# Antibody edits against the KH domain of ribosomal protein uS3

This site posed a problem of mixed chemistry: a binder had to cover nonpolar side chains and exposed glycine backbone while accommodating both basic and acidic residues around them. The target was the type-2 KH domain of small ribosomal subunit protein uS3 from Methanothermobacter thermautotrophicus, and the binder was an antibody Fv. All structures and binding effects here were predicted by computation, not measured.

Target sequence: IDEYLEKELERAGYGGMDVQVTPMGTMVVVYAERPGMVIGRGGKTVRAITQKLKNKFDLENPQVEVKEVD

Starting design: VH: EVQLVESGGGLVQPGRSLRLSCTASGFTFSDYFYSWVRQAPGKGLEWVAEIEDLTLEIHTEYAESVKGRFTISRDDSKSIVYLQMNSLRTEDTALYYCTRIDWAYDRRTGITYYYMDVWGKGTTVTVSS VL: DIQMTQSPSSVSASVGDRVTITCRASQSVGKKVNWYQQKPGKAPKLLIYAASSLYSGVPSRFSGSGSGTDFTLTISSLQPEDFASYFCQQTYSDAITFGGGTKVEME

Backbone model:
């Protein structure tokens, strides 16, 4: 997952990720220097990332959140 | 020097086409989003289109008044934003501004706020018989 | 589309006056409102983003407030260079919209 996101989000300044597996599903927090470039004004890209992670890595009920690196 | 320079405006008859260009300089073009905003003579501002080169996809949005007739695009290798305007109408007559879109991220809420921080001087499009 | 209703459409004022301009959204837009200044024959300039955040280089006499549907731009002490038109803008919806503008002119 980390290698995939590093490649796809390079322009936004990928800063790593955290994964938490819970009974409710998989939470993936993605860090970027420029989260606005990942998310966009309409927020539709978060849904696209979620779907790609689900399909590519067979995650159960994934949820994605994008945050600014510190 | 940060600047946007529009070109390609002119006088055309209804039903014809024009392509506007917006050349960016003084900053890294791929770090920003872009839009077109127009202003009819003596009138207010009207947003026309935006283009967001997101990391995973290119996203565009259009005002309802121009959907299906106008197409925004970008060429990052040349640092140019385009507006292809087809089936022009008299109500498309305006001064067309190119704008740069930047944003601010609020760490407390996770909300991103977008704004148009750089504007060109505009290029005039007149659609008349 | 979200309508942005701006009032007044014009105001006559003198240097030193406090000027208040309001903008009302047809539905809640949170704090996703920006304010722009436009002088005759010139491109607009950004003043305020995120309802109340002052853009870099903008004089502190400009301030913004509001959330939801009601927004205000205030000029605390009008200067000669502040005679211009002012526009609010919402960026909440897919279709960006501007208010109709307020012309601030010399009394």
């Amino acid at each position: 997952i980390d290698e995939y996101l590093e490649k796809e989000l390079e322009r936004a300044g990928y800063g790593g990720m955290d994964v938490q597996v819970t009974p409710m599903g998989t939470m993936v927090v993605v860090y970027a220097e420029r989260p606005g470039m990942v998310i966009g004004r309409g927020g539709k890209t978060v849904r696209a990332i979620t779907q790609k992670l689900k399909n590519k890595f067979d995650l159960e009920n994934p949820q994605v959140e994008v945050k600014e690196v510190d | 020097e940060v600047q946007l320079v529009e070109s390609g405006g002119g006088l055309v008859q209804p039903g014809r086409s024009l392509r506007l260009s917006c050349t960016a300089s003084g900053f890294t073009f791929s770090d920003y989003f872009y839009s077109w905003v127009r202003q009819a003579p003596g009138k207010g501002l009207e947003w026309v289109a935006e283009i967001e080169d997101l990391t995973l996809e290119i996203h565009t949005e259009y005002a309802e008044s121009v959907k299906g007739r106008f197409t925004i695009s970008r060429d990052d290798s040349k640092s140019i934003v385009y507006l292809q305007m087809n089936s022009l109408r008299t109500e498309d007559t305006a001064l067309y501004y190119c704008t740069r879109i930047d944003w601010a991220y609020d760490r407390r809420t996770g909300i991103t706020y977008y704004y148009m921080d750089v504007w060109g001087k505009g290029t005039t499009v007149t659609v008349s018989s | 589309d979200i309508q942005m209703t701006q009032s007044p459409s014009s105001v006559s004022a003198s240097v030193g006056d406090r000027v208040t301009i309001t903008c009302r959204a047809s539905q809640s837009v949170g704090k996703k409102v920006n304010w722009y200044q436009q002088k005759p024959g010139k491109a607009p300039k950004l003043l305020i983003y995120a309802a109340s955040s002052l853009y870099s280089g903008v004089p502190s006499r400009f301030s913004g407030s509001g959330s939801g549907t009601d927004f205000t731009l205030t000029i605390s002490s009008l200067q000669p260079e502040d005679f211009a038109s002012y526009f609010c803008q919402q960026t909440y919806s897919d279709a960006i919209t501007f208010g109709g503008g307020t012309k601030v002119e010399m009394e």

Heavy- and light-chain residues carry the prefixes H: and L:, and target residues carry none. Numbering is sequential along each chain and follows no antibody scheme. Each design was made from, and compared with, the best one so far, called the reference, which at first was the starting design.

## 1. H:S30→G + L:D94→E

Predicted affinity following H:S30→G + L:D94→E was maintained. In CDR-H1, glycine lost the serine's backbone hydrogen bond to R11 and only grazed R11 and M37. In CDR-L3, glutamate kept the aspartate's backbone hydrogen bond to R41 and salt bridge with K44, suggesting that either acid could serve. Neither edit was kept.

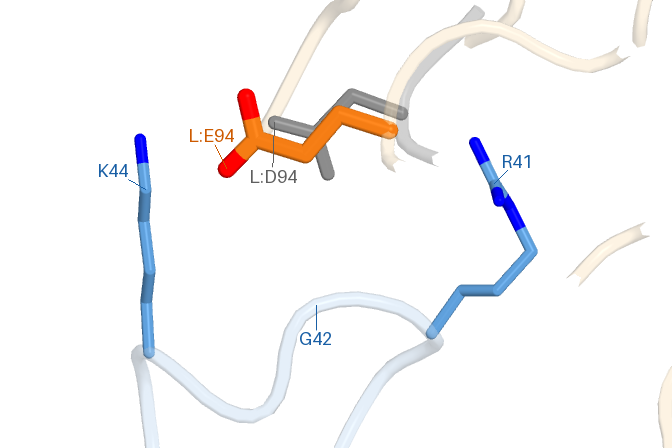
L:D94→E beside R41, G42 and K44, with the old side chain gray, the new one orange and target residues blue. Only one of the repeated predictions is pictured each time, with dashes for its possible hydrogen bonds; only those that persist from model to model count as bonds in the text.

## 2. H:L56→E

With H:L56→E, modelled binding came out stronger than for the reference. This CDR-H2 leucine had rested against helical residues E8, T45 and I49. Glutamate gave up that packing and sat near the like charge of E8, so its own contacts did not explain the gain. Neighboring shifts may have contributed: H:F33 and H:L54 settled against M37 and H:E52 against R41, although H:L54 left G40 and H:T55 left L9 and A12. This design became the reference.

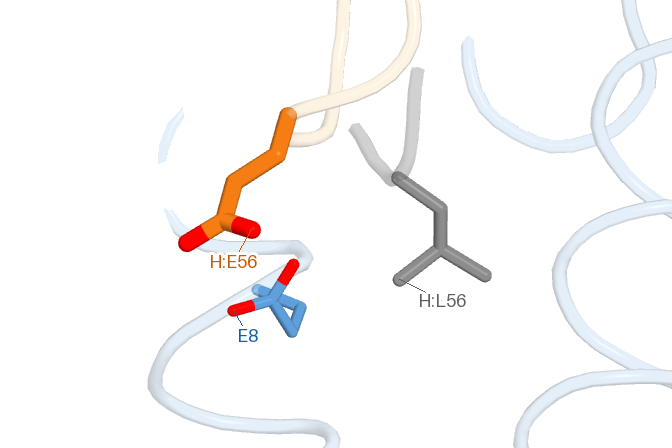
H:L56→E near E8, with the old binder superimposed on the new pose.

## 3. H:R107→Q

Predicted binding with H:R107→Q held. The CDR-H3 arginine had formed a salt bridge with E68 and a hydrogen bond to the V69 backbone. Glutamine retained only the packing against E68, which suggested that those polar contacts added little net benefit. The reference was unchanged.

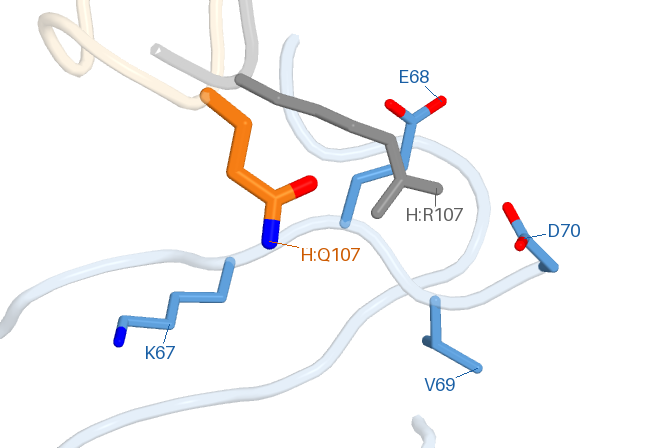
H:R107→Q with K67, E68, V69 and D70.

## 4. H:R107→H + L:T91→Q

For H:R107→H + L:T91→Q, the predicted outcome was a loss of affinity. Histidine lost the arginine's polar contacts and scarcely reached E68, while the CDR-L3 glutamine preserved the backbone hydrogen bond to R41. Lost packing on E68 or added bulk near R41 could have been responsible, but the two were not separated. Both edits were dropped.

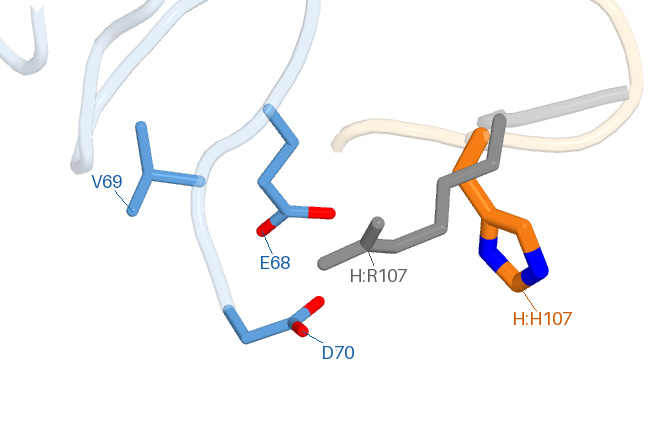
H:R107→H with E68, V69 and D70.

## 5. H:E52→D

The H:E52→D variant sharply reduced computed binding. In CDR-H2, glutamate had lain against the target loop at G40 and R41 and hydrogen-bonded to the R41 backbone. Aspartate, one methylene shorter, lost these contacts and merely brushed T45. Since the charge was the same, reach appeared to be what mattered. H:E52 stayed.

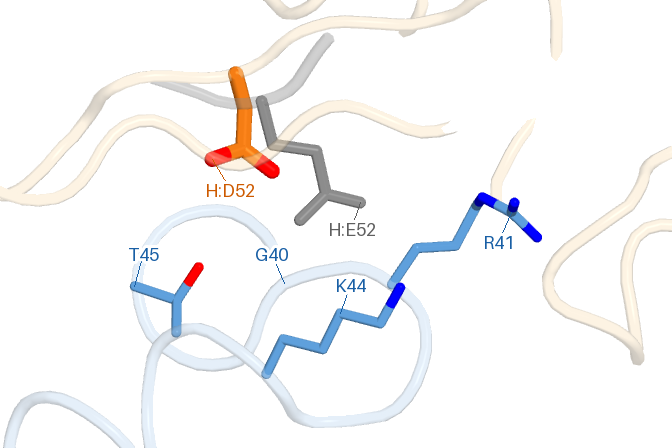
H:E52→D with G40, R41, K44 and T45.

## 6. H:D53→E + H:T112→H

Modelled affinity following H:D53→E + H:T112→H decreased. The longer acid in CDR-H2 kept its backbone hydrogen bond to R11 but lost the salt bridge. In CDR-H3, where threonine had made only glancing contact, histidine packed against P35 and G36 and hydrogen-bonded to the G36 backbone. However, H:Y105 lost its packing on P35 and E68, and H:R107 its packing on E68. Either the broken ion pair or displaced neighbors may have outweighed the new contacts, and the pair was discarded.

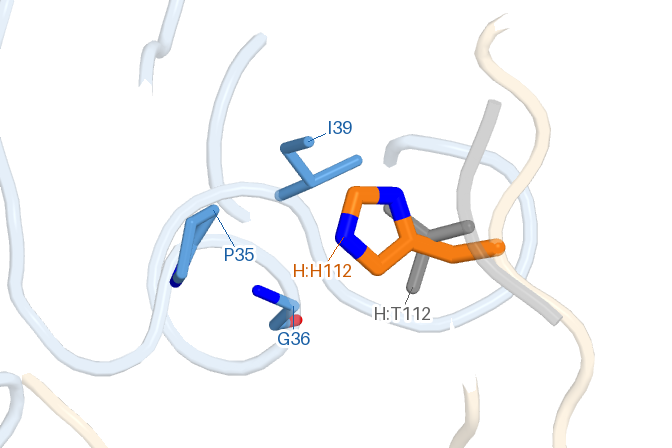
H:T112→H with P35, G36 and I39.

## 7. H:E52→S + H:R107→H

With H:E52→S + H:R107→H, predicted binding came out far weaker than for the reference. The complex could not be modelled reliably, so no new contacts could be read. Serine was probably too short to replace glutamate at the R41 backbone, in line with design 5, though histidine may have added to the loss. Neither edit was carried forward.

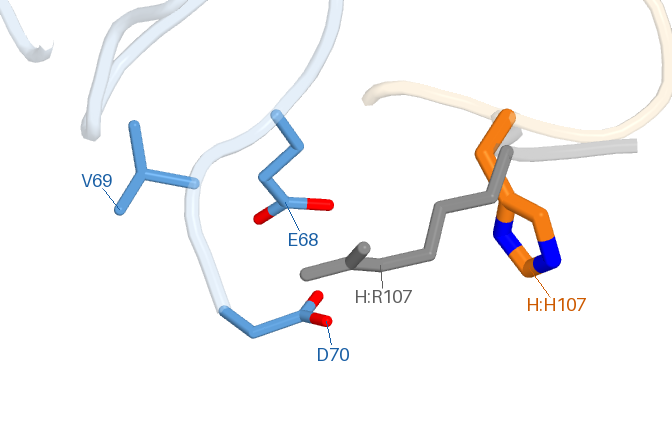
H:R107→H and target residues E68, V69 and D70.

## 8. H:E57→D

Computed binding with H:E57→D held steady. This CDR-H2 glutamate had leaned on helical K52. Aspartate formed a salt bridge with that lysine, as did neighboring H:E56. Surface ion pairs often barely repay the cost of shedding water, which may be why these brought no clear gain. The reference stood.

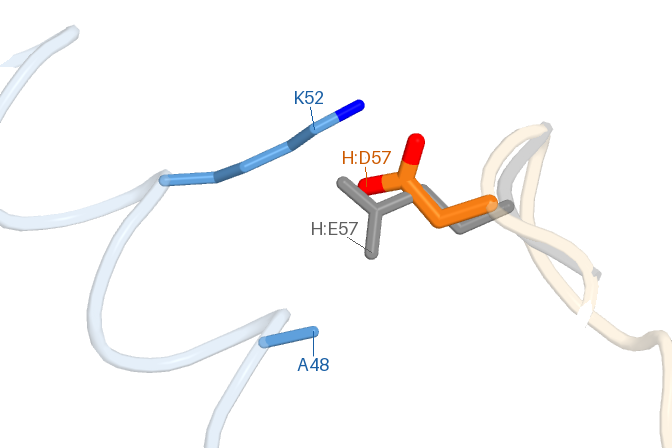
H:E57→D with A48 and K52.

## 9. H:R107→H + L:I96→E

For H:R107→H + L:I96→E, the prediction was a large loss of affinity. The CDR-L3 isoleucine had provided a nonpolar surface for R41. An acid might seem a natural partner for arginine, but this design yielded no dependable pose. Removing that surface and adding charge near H:E50 and H:E52 was a plausible cause, although it could not be separated from the histidine edit. Both were dropped.

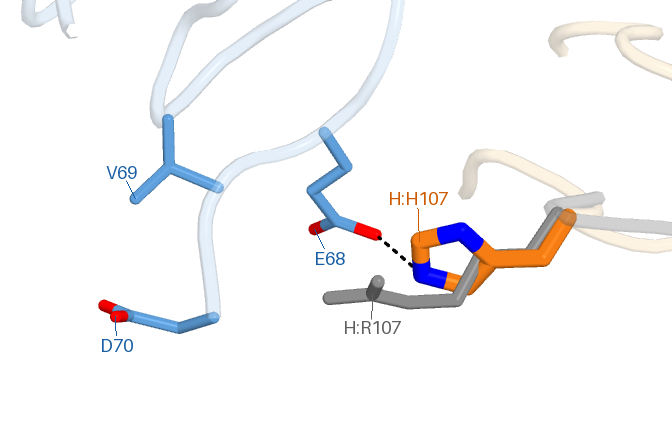
H:R107→H shown with E68, V69 and D70.

## 10. H:E52→G

The H:E52→G variant greatly reduced predicted binding, and the antibody could not be placed with confidence. Glycine had no side chain to lie against G40 and R41 or bond to the R41 backbone. As a single edit, it reinforced the inference that the full glutamate anchored this loop. The reference remained design 2.

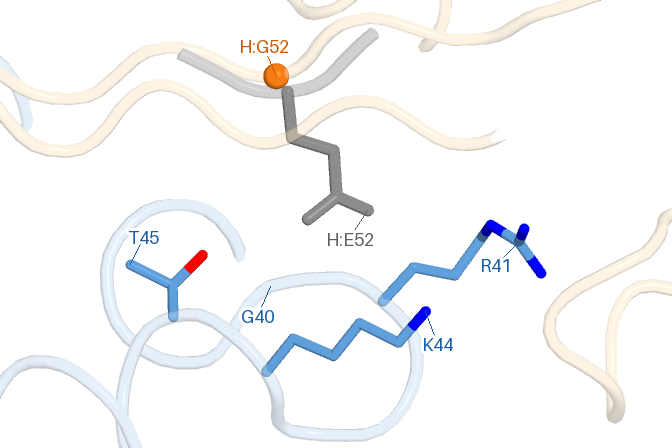
H:E52→G with G40, R41, K44 and T45.

## 11. H:E57→V + H:T112→M

Computed affinity following H:E57→V + H:T112→M decreased. Valine extended the glutamate's packing on K52 to T45 and A48, and methionine covered P35, G36 and I39, where threonine had hardly made contact. H:E56 gained a salt bridge with K52, while H:R107 lost its hydrogen bond to V69. These mostly richer contacts did not readily explain the loss, though methionine may have been too bulky. Neither edit was kept.

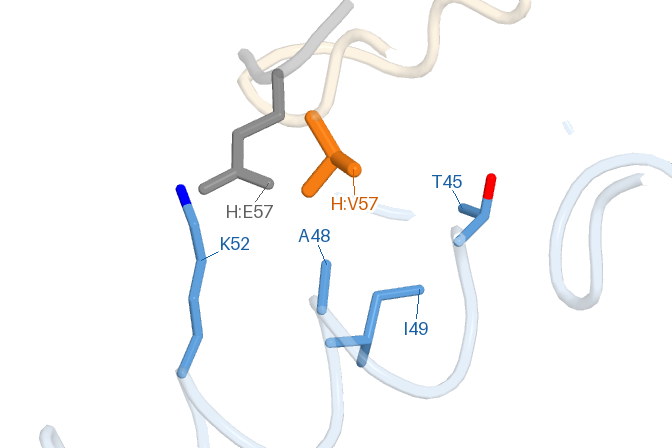
H:E57→V with T45, A48, I49 and K52.

## 12. H:D31→R

With H:D31→R, predicted binding came out far stronger than for the reference. The CDR-H1 aspartate had paired with R34 in the starting design, but in the reference it only skimmed R11, R34 and M37. Arginine formed a salt bridge with E33, packed along R34 and made a backbone hydrogen bond to it. Framework H:D76 also gained a salt bridge with R11. The long side chain's access to E33 and its packing apparently outweighed the like charge of R34. This design became the reference, carrying H:L56→E with it.

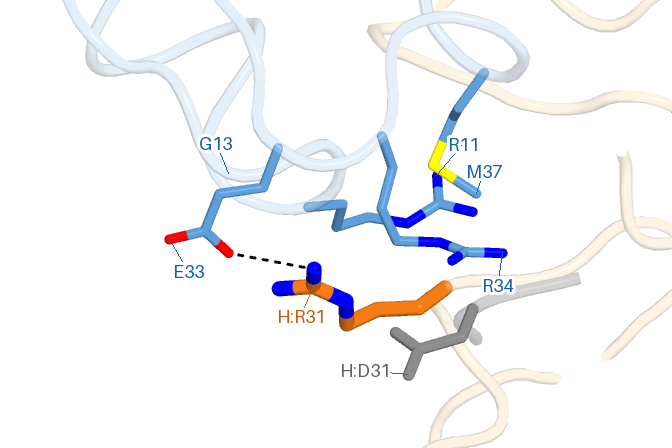
H:D31→R with R11, G13, E33, R34 and M37.

## 13. H:E57→I

Modelled binding with H:E57→I held. In the new reference, glutamate touched A48 and formed a salt bridge with K52. Isoleucine traded the bridge for packing against E8, A48 and I49 and a backbone hydrogen bond to E8. Elsewhere, H:E52 gained a salt bridge with R41, but H:S30 lost its bond to R11 and H:L54 left A12 and V38. Gains and losses seemed to cancel, and the edit was not kept.

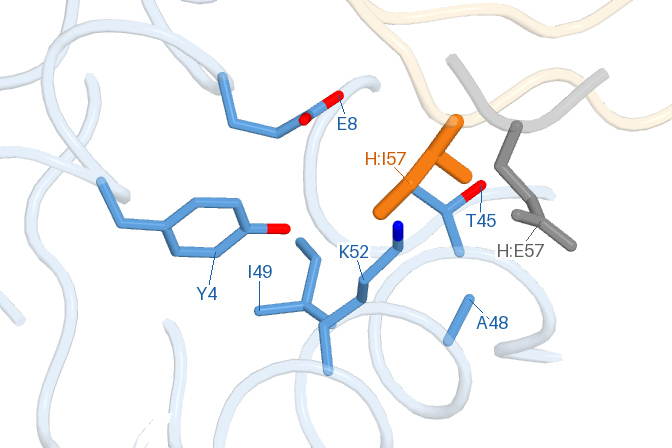
H:E57→I with Y4, E8, T45, A48, I49 and K52.

## 14. H:Y114→D

For H:Y114→D, the predicted outcome was essentially no change in affinity. The CDR-H3 tyrosine had covered G36, G40 and R41 and hydrogen-bonded to the glycine backbones. Aspartate replaced this with a salt bridge to R41, and H:E52 also paired with that arginine. Charge pairing apparently made up for the lost ring contacts. The reference kept tyrosine.

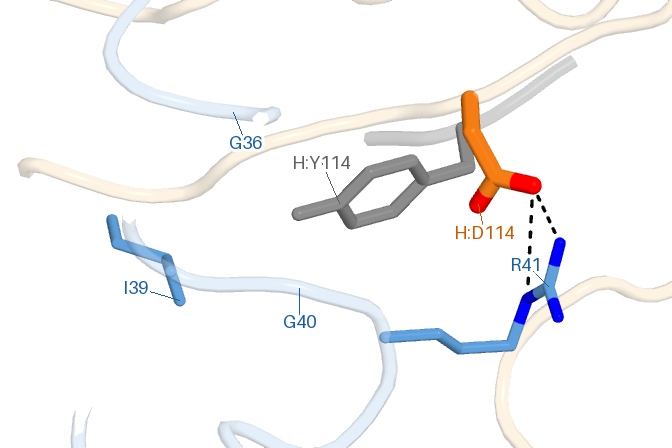
H:Y114→D with G36, I39, G40 and R41.

## 15. H:E57→R

The H:E57→R variant did essentially nothing to computed binding. Arginine gave up the contacts with A48 and K52 and found no lasting partner, while H:E56 lay near the like charge of E8. Tolerance of even a charge reversal suggested that position H:57 contributed little. The edit was not carried forward.

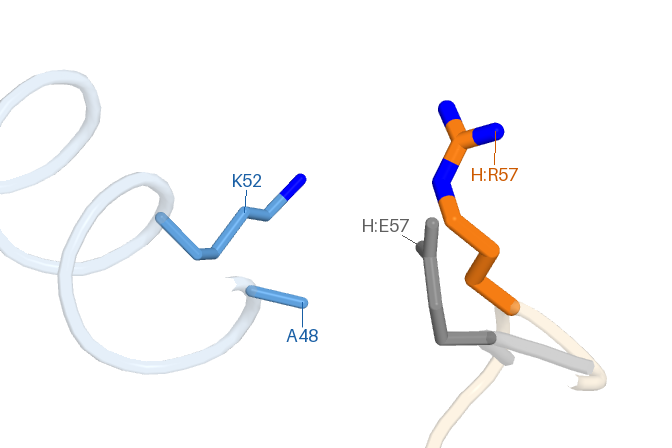
H:E57→R with A48 and K52.

## 16. H:F33→W + L:T91→D

Predicted affinity following H:F33→W + L:T91→D decreased steeply. The larger CDR-H1 ring kept M37 and reached G40, and the CDR-L3 aspartate added a salt bridge to its backbone bond with R41. H:E52 gained salt bridges with R41 and K44, but lost its packing on R41 and its hydrogen bond to that backbone. Disturbing this anchor was a likely cause, consistent with designs 5 and 10, though either edit could have done it. Both were discarded.

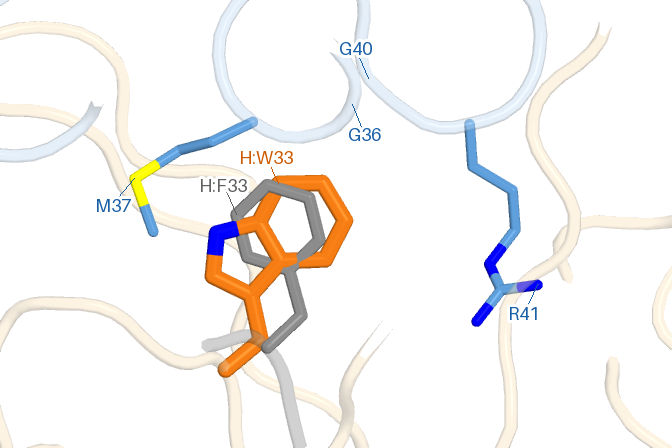
H:F33→W with G36, M37, G40 and R41.

## 17. H:Y105→F + H:T112→V

With H:Y105→F + H:T112→V, modelled binding came out stronger than for the reference. Both edits removed a hydroxyl from CDR-H3 with little change in shape. Phenylalanine lost the tyrosine's hydrogen bond to the V66 backbone, kept its packing on P35, I39 and E68, and added K67. Valine sat against G36 and I39, which threonine had only grazed. A better match to this nonpolar patch was the likely reason, though neither edit was tested alone. Both were kept.

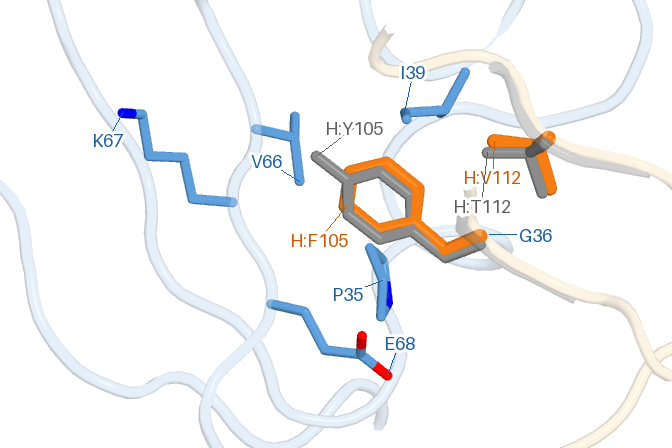
H:Y105→F + H:T112→V with P35, G36, I39, V66, K67 and E68.

## The resulting design and what the target favored

The overall best was design 17, which carried H:D31→R + H:L56→E + H:Y105→F + H:T112→V. It was predicted to bind far better than the starting design, and its interface was modelled with confidence.

Final design: VH: EVQLVESGGGLVQPGRSLRLSCTASGFTFSRYFYSWVRQAPGKGLEWVAEIEDLTEEIHTEYAESVKGRFTISRDDSKSIVYLQMNSLRTEDTALYYCTRIDWAFDRRTGIVYYYMDVWGKGTTVTVSS VL: DIQMTQSPSSVSASVGDRVTITCRASQSVGKKVNWYQQKPGKAPKLLIYAASSLYSGVPSRFSGSGSGTDFTLTISSLQPEDFASYFCQQTYSDAITFGGGTKVEME

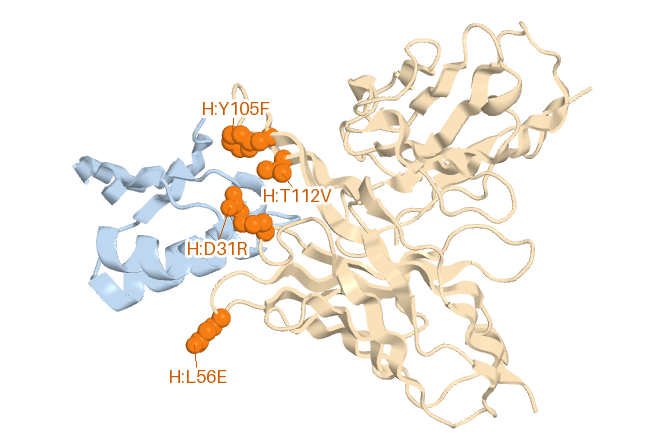
The whole final complex, with the target pale blue, the binder pale orange and side chains that differ from the start as orange spheres.

The predictions favored a precise fit around G40 and R41. Its clearest requirement was glutamate at H:52, long enough to reach the R41 backbone. Around that arginine, H:E50 supplied a salt bridge, L:I96 a nonpolar surface, and L:T91, L:S93 and L:D94 backbone hydrogen bonds. Nearby, H:F33, H:L54 and H:W103 covered M37, H:D53 and H:D76 paired with R11, and H:E61 and L:D94 paired with K44, though most of these positions were not tested individually.

The largest predicted gain came from arginine at H:31, facing E33 and R34. Glutamate was favored over leucine at H:56, apparently for indirect reasons. Against P35, G36 and I39, the predictions favored phenylalanine at H:105 together with compact, nonpolar valine at H:112. Position H:57 accepted acidic, nonpolar and basic side chains, H:107 accepted glutamine, and H:114 accepted aspartate.

The change to avoid most clearly was shortening H:E52. Designs with histidine at H:107, bulky residues at H:112, glutamate at H:53 or L:96, tryptophan at H:33, or a replacement for L:T91 also had weaker predicted binding, but each of these came with a second edit. Added salt bridges and extra contacts were unreliable guides on their own, especially when they came at the expense of the existing hold on the R41 backbone.